# Minibinder mutations against the cation-independent mannose-6-phosphate receptor

The target was an MRH domain of the human cation-independent mannose-6-phosphate receptor.

Target sequence: DDCQVTNPSTGHLFDLSSLSGRAGFTAAYSEKGLVYMSICGENENCPPGVGACFGQTRISVGKANKRLRYVDQVLQLVYKDGSPCPSKSGLSYKSVISFVCRPEARPTNRPMLISLDKQTCTLFFSWHTPLACEQ

Starting binder sequence: SEGDKLLRDFLKRLLKTMNNMSFVDLLRPEILMVDDEKAFKELKRLADEAEKVFKTDDKKKQRKIYQGVEKTARKAGGNFFADFVVAVEKKNLN

Here is the predicted structure of the unmutated complex.
């Protein structure tokens, strides 16, 4: 687990370690709400060990890890075991960050919240980056 | 249940840090978890109003915000969250 994963079909090595760092990034979830997030590590604005959290409350939406996955042609980082979900007893927040190839776009370097799955208390983020490209 | 116990313990710890404005910050992501369309709209209205009301010294209006959120959340089946809202109201306005 080193923020890297190989496409088994092509042999291409994906490496997102250049996106890592405790300073991290932000993504909006509403007009006034944001999530602090680091890639492959904890975020300095969140409690210890937390990879992503709601900005004002610092409630964890997933523990950090470096376990980058390539599944069904999708490059993903999954932060599990966040704080208990207040709306659904027995569930904890988690975050799924999908990285999408964008070869010639100017770097915006920002994750974007795409949806929140109420049944699993999961936040889904998308990040367009040339790092998700094979060429 | 174990999930119920974990949630209650978490909310007890969270209560220690809640003031009026941090309550609004907590409420906004929880609104996204509400399936009932009427409850969603009412909670959003209450959160928007709370941002204005909590900047004032009007405790009567502030109490109405907390009461509205508790009532709406309870109707939508969020009893743990509704109980938490009651506790926050008591802490912040008493």
């Amino acid at each position: 687990d080193d923020c890297q994963v190989t496409n088994p079909s092509t042999g291409h090595l994906f490496d997102l370690s250049s996106l890592s760092g405790r300073a991290g990034f932000t993504a909006a979830y509403s007009e006034k709400g944001l999530v602090y997030m680091s890639i492959c590590g904890e975020n300095e604005n969140c409690p210890p060990g937390v990879g992503a959290c709601f900005g004002q409350t610092r409630i964890s939406v997933g523990k950090a890890n470096k376990r980058l996955r390539y599944v069904d042609q999708v490059l993903q980082l999954v932060y599990k075991d966040g704080s208990p979900c207040p709306s659904k007893s027995g569930l904890s927040y988690k975050s799924v960050i999908s990285f999408v190839c964008r070869p010639e776009a100017r770097p915006t370097n920002r994750p974007m919240l795409i949806s929140l799955d109420k049944q699993t208390c999961t936040l889904f983020f998308s990040w367009h980056t040339p790092l998700a490209c094979e060429q | 249940s174990e999930g119920d116990k974990l949630l209650r313990d978490f909310l007890k710890r969270l209560l220690k840090t809640m003031n009026n404005m941090s309550f609004v910050d907590l409420l906004r992501p929880e609104i996204l978890m509400v399936d009932d369309e009427k409850a969603f709209k009412e909670l959003k209205r209450l959160a928007d109003e709370a941002e204005k009301v909590f900047k004032t010294d009007d405790k009567k209006k502030q109490r109405k915000i907390y009461q509205g959120v508790e009532k709406t959340a309870r109707k939508a089946g969020g009893n743990f969250f509704a109980d938490f809202v009651v506790a926050v109201e008591k802490k912040n306005l008493n």

All structures and effects on binding described here were computed, and none has been tested experimentally.

## Around target Ser89 and Pro86

The first mutant carried p.Phe80Ile in binder helix 5, where the phenylalanine rested against target Ser89. The predicted verdict was strongly stabilizing for binding, and it became the running best. Ile80 only grazed Ser89, but binder Ile31 now met target Tyr29 and Phe54 and made a backbone hydrogen bond to target Tyr93, while binder Leu14 and Pro29 lost contacts. The smaller side chain may have let the binder settle differently.

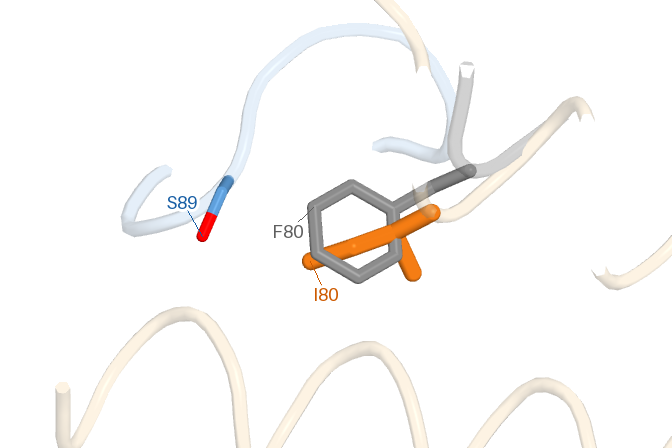
Binder p.Phe80Ile beside target Ser89, with the old side chain gray, the new one orange and the target blue. Each close-up shows one of several predicted models, with close polar atoms joined by dashes; the text follows the consensus of the predictions, so the two can differ.

Next, p.Leu7Gln was paired with p.Asp25His. Leu7, in binder helix 1, lay against target Pro84, Pro86 and Ser89, and Asp25, in helix 2, against target Gln56. The binder ended up with far worse predicted binding, and the pair was dropped. No reliable pose emerged. A polar amide plausibly suited the prolines less than leucine did, but either mutation could have been responsible.

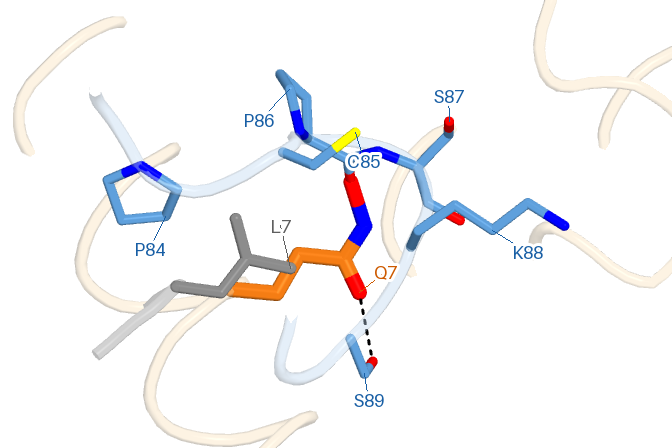
Binder p.Leu7Gln beside the target loop from Pro84 to Ser89.

Another mutant combined p.Gly3Thr with p.Phe81Tyr. Binder Gly3, in helix 1, brushed target Ser89 and Gly90, while Phe81, in helix 5, sat on target Pro86. Computed target engagement was greatly reduced relative to the running best, and neither mutation was kept. The binder could not be placed with confidence. Both mutations added bulk and a hydroxyl near the same loop, so crowding was one possible cause.

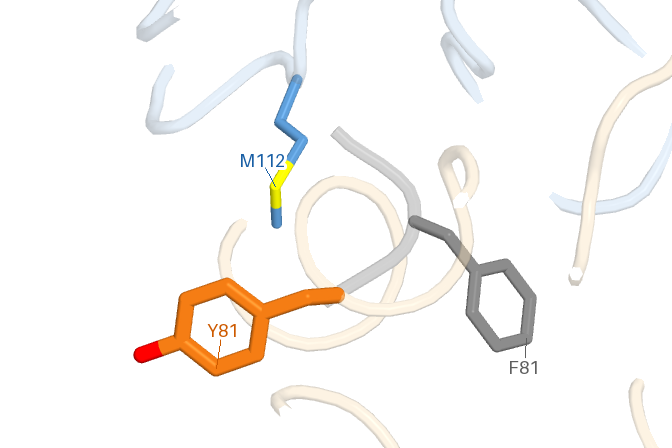
Binder p.Phe81Tyr with target Met112, the old binder overlaid on the new pose.

Then came p.Leu26Phe with p.Phe81Leu. Binder Leu26, in helix 2, only just reached target Thr57 and Ile59, and Phe81 covered target Pro86. The pair was expected to leave binding about as it was and was not carried forward. In a shifted pose, Phe26 contacted Ile59 and Pro86, while Leu81 nearly let go of Pro86. Binder Pro29 also replaced Ile31 against target Tyr29 and Phe54, so gains and losses may have cancelled.

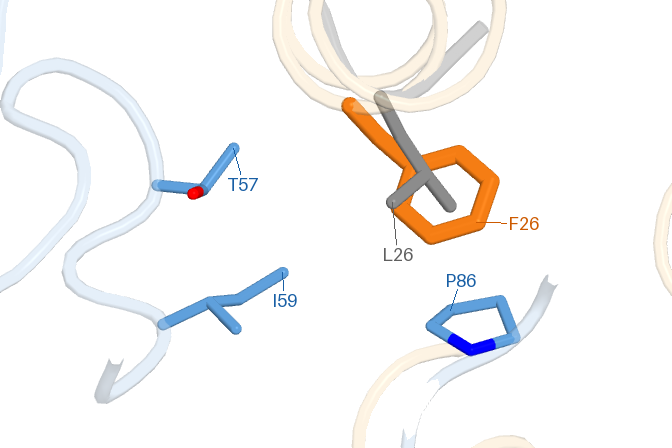
Binder p.Leu26Phe with target Thr57, Ile59 and Pro86.

The mutations p.Asp25Pro and p.Leu27Met were made together in binder helix 2, where Asp25 touched target Gln56 and Leu27 had no consistent partner. Swapped into the running best, they severely impaired modelled binding and were discarded. There was no trustworthy pose to inspect. Proline lacks a backbone NH and may have disturbed the helix, although its effect was not isolated.

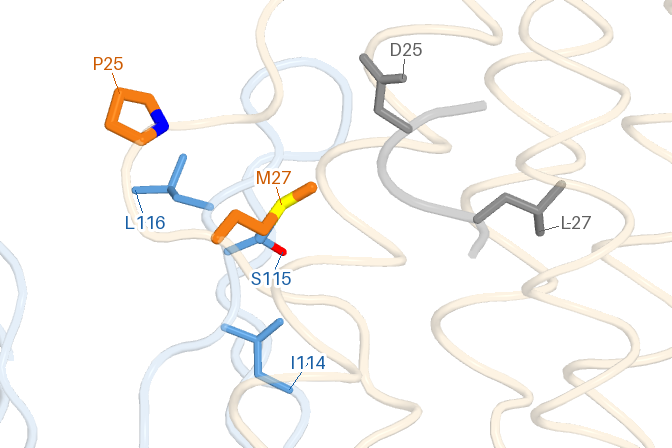
Binder p.Leu27Met and p.Asp25Pro with target Ile114, Ser115 and Leu116, the old binder overlaid on the new pose.

In binder helix 1, p.Asp4His replaced an aspartate that hydrogen-bonded to target Ser89, including through a backbone contact. The computed verdict was strongly destabilizing for binding, so Asp4 stayed. The new pose was uncertain, but a short carboxylate is a good acceptor for serine, and the larger imidazole probably could not reproduce its geometry.

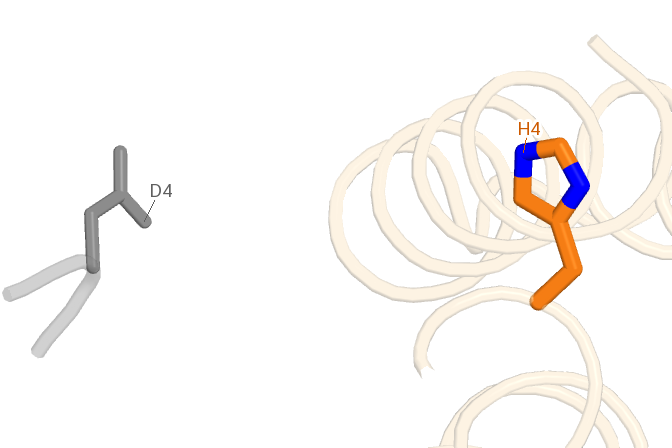
Binder p.Asp4His, the old binder overlaid on the new pose, with no target residue near enough to draw.

## Target Phe54, Lys118 and the neighboring loops

The mutation p.Pro29Val changed a helix 2 proline that had no persistent target contact in the running best. This binder was predicted to end up binding far worse and was set aside. It had no dependable pose, and the contacts did not explain the loss.

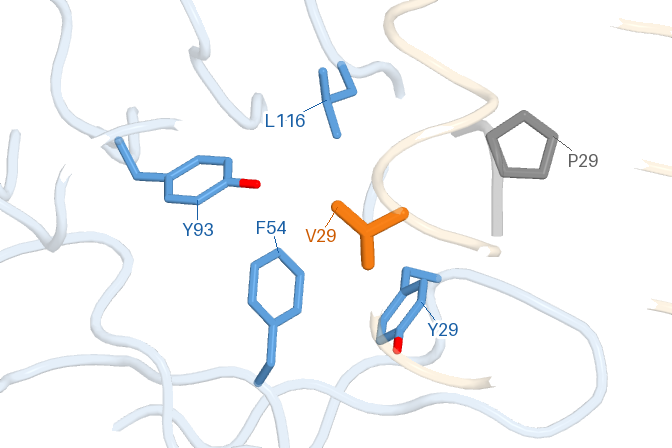
Binder p.Pro29Val with target Tyr29, Phe54, Tyr93 and Leu116, the old binder overlaid on the new pose.

The same p.Pro29Val was then combined with p.Phe40Glu in binder helix 3, where the phenylalanine leaned on target Lys118. Predicted engagement improved, and the double mutant became the running best. Glu40 formed a salt bridge with Lys118, Val29 met target Phe54, and binder Leu32 took over from Ile31 against target Tyr29 and Phe54. Since valine alone had fared badly, p.Phe40Glu made the difference in this background, perhaps because an acid suited the lysine's surroundings better than an aromatic ring did. Whether Val29 helped remained open.

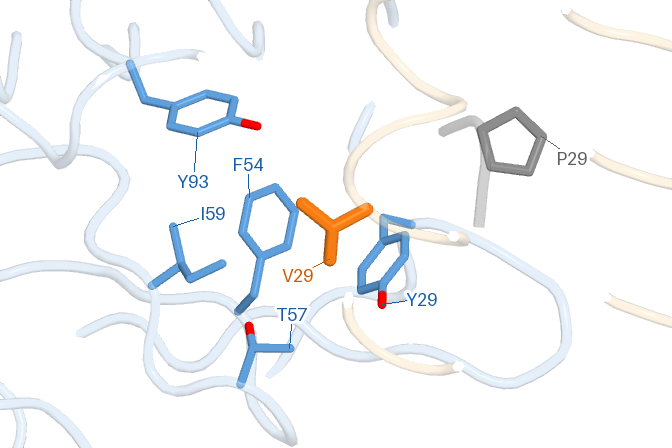
Binder p.Pro29Val with target Tyr29, Phe54, Thr57, Ile59 and Tyr93, the old binder overlaid on the new pose.

In a binder loop, p.Gly78Met replaced a glycine that made no lasting contact with the target. It was expected to improve binding and was carried forward. Met78 reached target Pro86 and Ser87, and binder Met33 picked up target Thr122. The long, flexible side chain likely covered loop surface that glycine could not. Target Lys32 also lost both a like-charged neighbor, binder Arg28, and its salt bridge to binder Glu51.

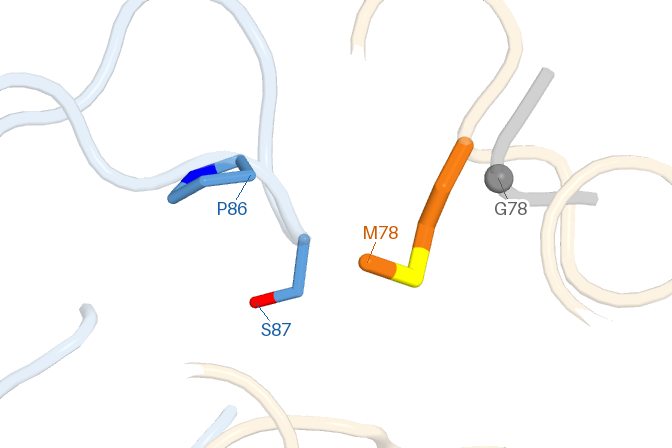
Binder p.Gly78Met with target Pro86 and Ser87.

Back in helix 2, p.Val29Asp put a charge where the binder's valine touched target Phe54. Swapped into the running best, it did not appreciably alter predicted binding, and valine was retained. Asp29 still touched Phe54 and added hydrogen bonds to target Tyr29 and Thr57. Those bonds may only have repaid the cost of stripping water from the carboxylate.

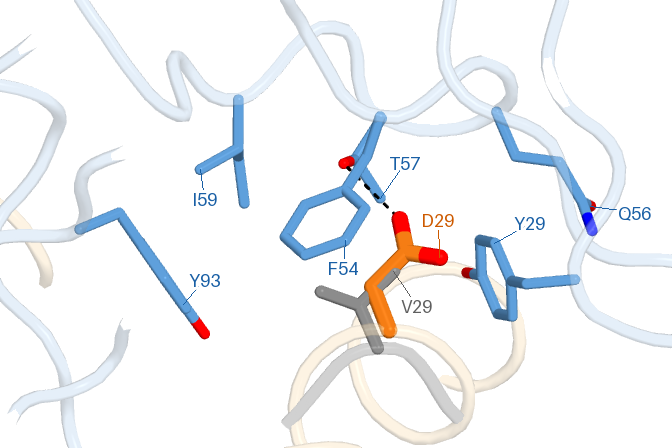
Binder p.Val29Asp with target Tyr29, Phe54, Thr57 and their neighbors.

## The patch at target Tyr29, Phe54 and Leu116

The mutation p.Leu32Met altered the binder's helix 2 leucine that nestled against target Tyr29, Phe54 and Leu116. The modelled verdict was strongly destabilizing for binding, and leucine stayed. Met32 kept the same partners, so its own contacts did not explain the drop. However, binder Met33 lost target Lys118 and Thr122, and binder Met78 lost target Pro86. Leucine's branched shape may have helped to seat its neighbor Met33.

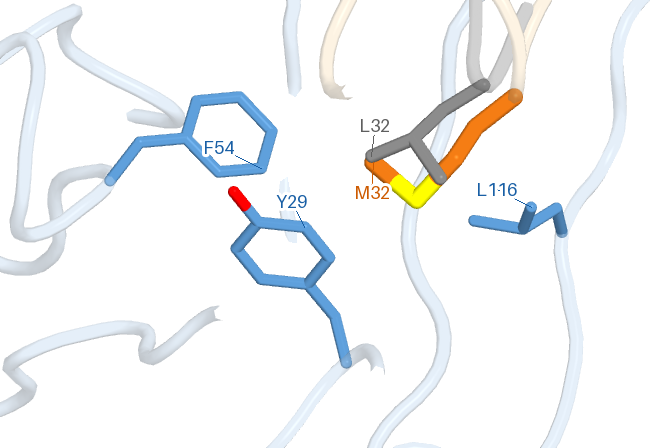
Binder p.Leu32Met with target Tyr29, Phe54 and Leu116.

Next, p.Leu32Gln changed that same leucine, while p.Phe81Leu removed the ring lying on target Pro86. The binder ended up with worse computed binding, and both were left behind. Gln32 kept only target Tyr29, Leu81 scarcely reached Pro86, and binder Met33 lost target Cys85, Lys118 and Thr122. A polar amide probably fitted this hydrophobic patch poorly, although the two mutations were not separated.

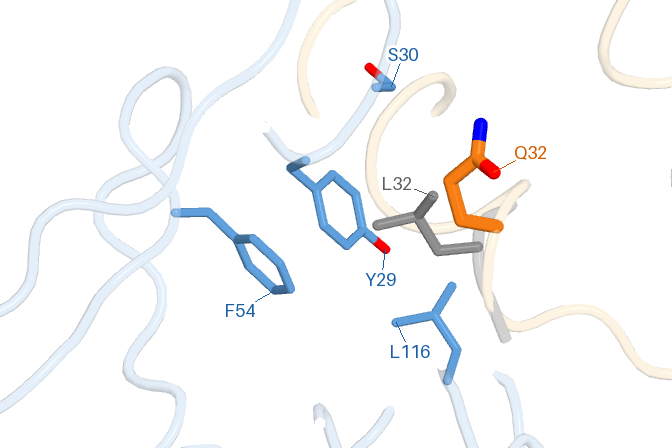
Binder p.Leu32Gln with target Tyr29, Ser30, Phe54 and Leu116.

## Target Pro84, Pro86 and Lys118

The following mutant joined p.Leu6Lys to p.Phe81Leu. Binder Leu6, in helix 1, skimmed target Pro84, and Phe81 again sat on target Pro86. Predicted engagement was comparable to the running best, which stayed unchanged. Lys6 remained peripheral, and Leu81 held on to Pro86, although binder Met78 lost it. Both positions appeared to tolerate these side chains.

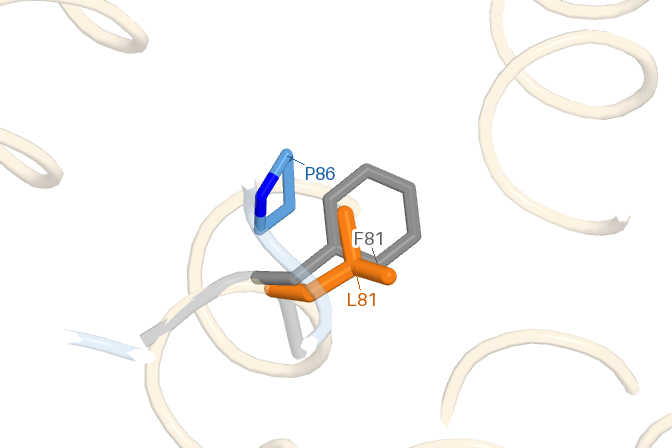
Binder p.Phe81Leu with target Pro86.

Then p.Leu6Lys was paired with p.Glu30Val. Binder Leu6 was still at the edge of target Pro84, while Glu30, in helix 2, touched target Pro86 and hydrogen-bonded to target Tyr93. The pair was expected to improve binding and became the running best. Val30 kept Pro86 without the hydrogen bond, and binder Leu7 and Phe10 regained target Ser89 and Ile59, respectively. Lys6 hardly touched the target. A nonpolar residue beside the proline was therefore a plausible explanation, but valine was never tried alone.

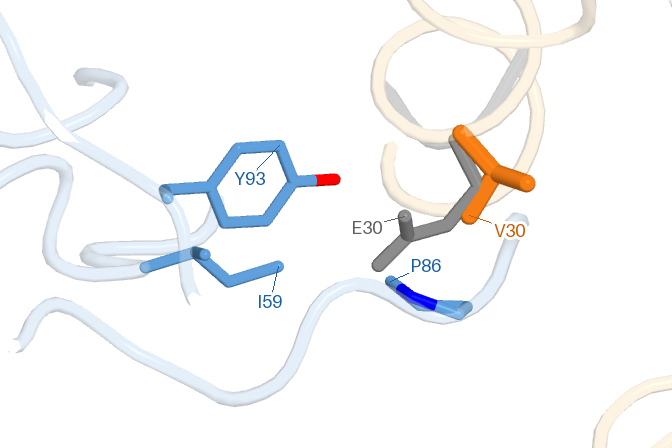
Binder p.Glu30Val with target Ile59, Pro86 and Tyr93.

In binder helix 3, p.Glu40Asp shortened the side chain that formed the salt bridge with target Lys118. Swapped into the running best, it left modelled binding about the same and was not kept. Asp40 had no stable target contact, while binder Glu51 regained its bridge to target Lys32. Either that compensated, or the bridge to Lys118 mattered less than having an acid in place of phenylalanine.

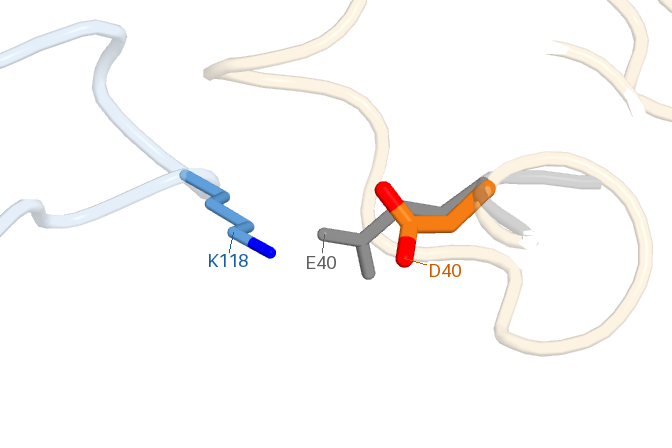
Binder p.Glu40Asp with target Lys118.

## The whole interface

The best design overall carried p.Leu6Lys, p.Pro29Val, p.Glu30Val, p.Phe40Glu, p.Gly78Met and p.Phe80Ile. It was predicted to bind far better than the start, with a confidently modelled interface.

Final binder sequence: SEGDKKLRDFLKRLLKTMNNMSFVDLLRVVILMVDDEKAEKELKRLADEAEKVFKTDDKKKQRKIYQGVEKTARKAGMNIFADFVVAVEKKNLN

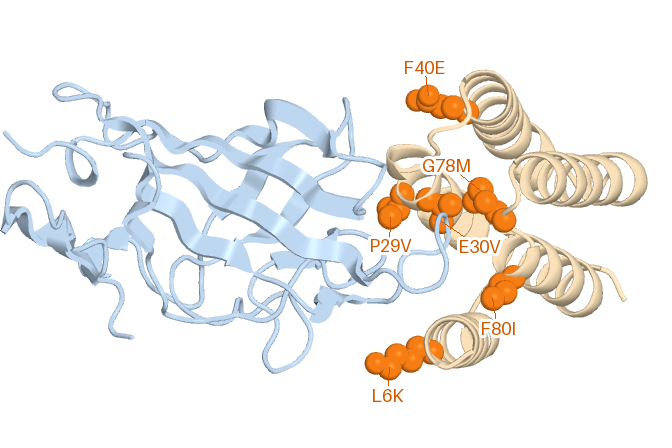
The final complex, with the target pale blue, the binder pale orange and side chains that differ from the start as orange spheres.

The predictions favored mostly nonpolar cover over the target loop from Pro84 to Ser89, supplied by binder Leu7, Phe10, Val30, Met78 and Phe81, with Asp4 hydrogen-bonding to the serine. At binder position 80, they preferred isoleucine to phenylalanine.

On target Tyr29, Phe54 and Leu116, they favored leucine at binder position 32. Beside it, binder Met33 lay among target Cys85, Tyr93, Leu116, Lys118 and Cys121 to Leu123, while binder Val34 and Asp35 hydrogen-bonded to target Lys118 and Gln119, respectively; none of these binder residues was varied. Binder position 40 accepted either acid, and position 29 accepted valine or aspartate once Glu40 was present.

The predictions argued against binder His4, Met32, and Val29 with Phe40 still in place. Gln7 with His25, Thr3 with Tyr81, Pro25 with Met27, and Gln32 with Leu81 were disfavored as pairs. Added hydrogen bonds did not guarantee better predicted binding, and even a conservative hydrophobic swap could be costly.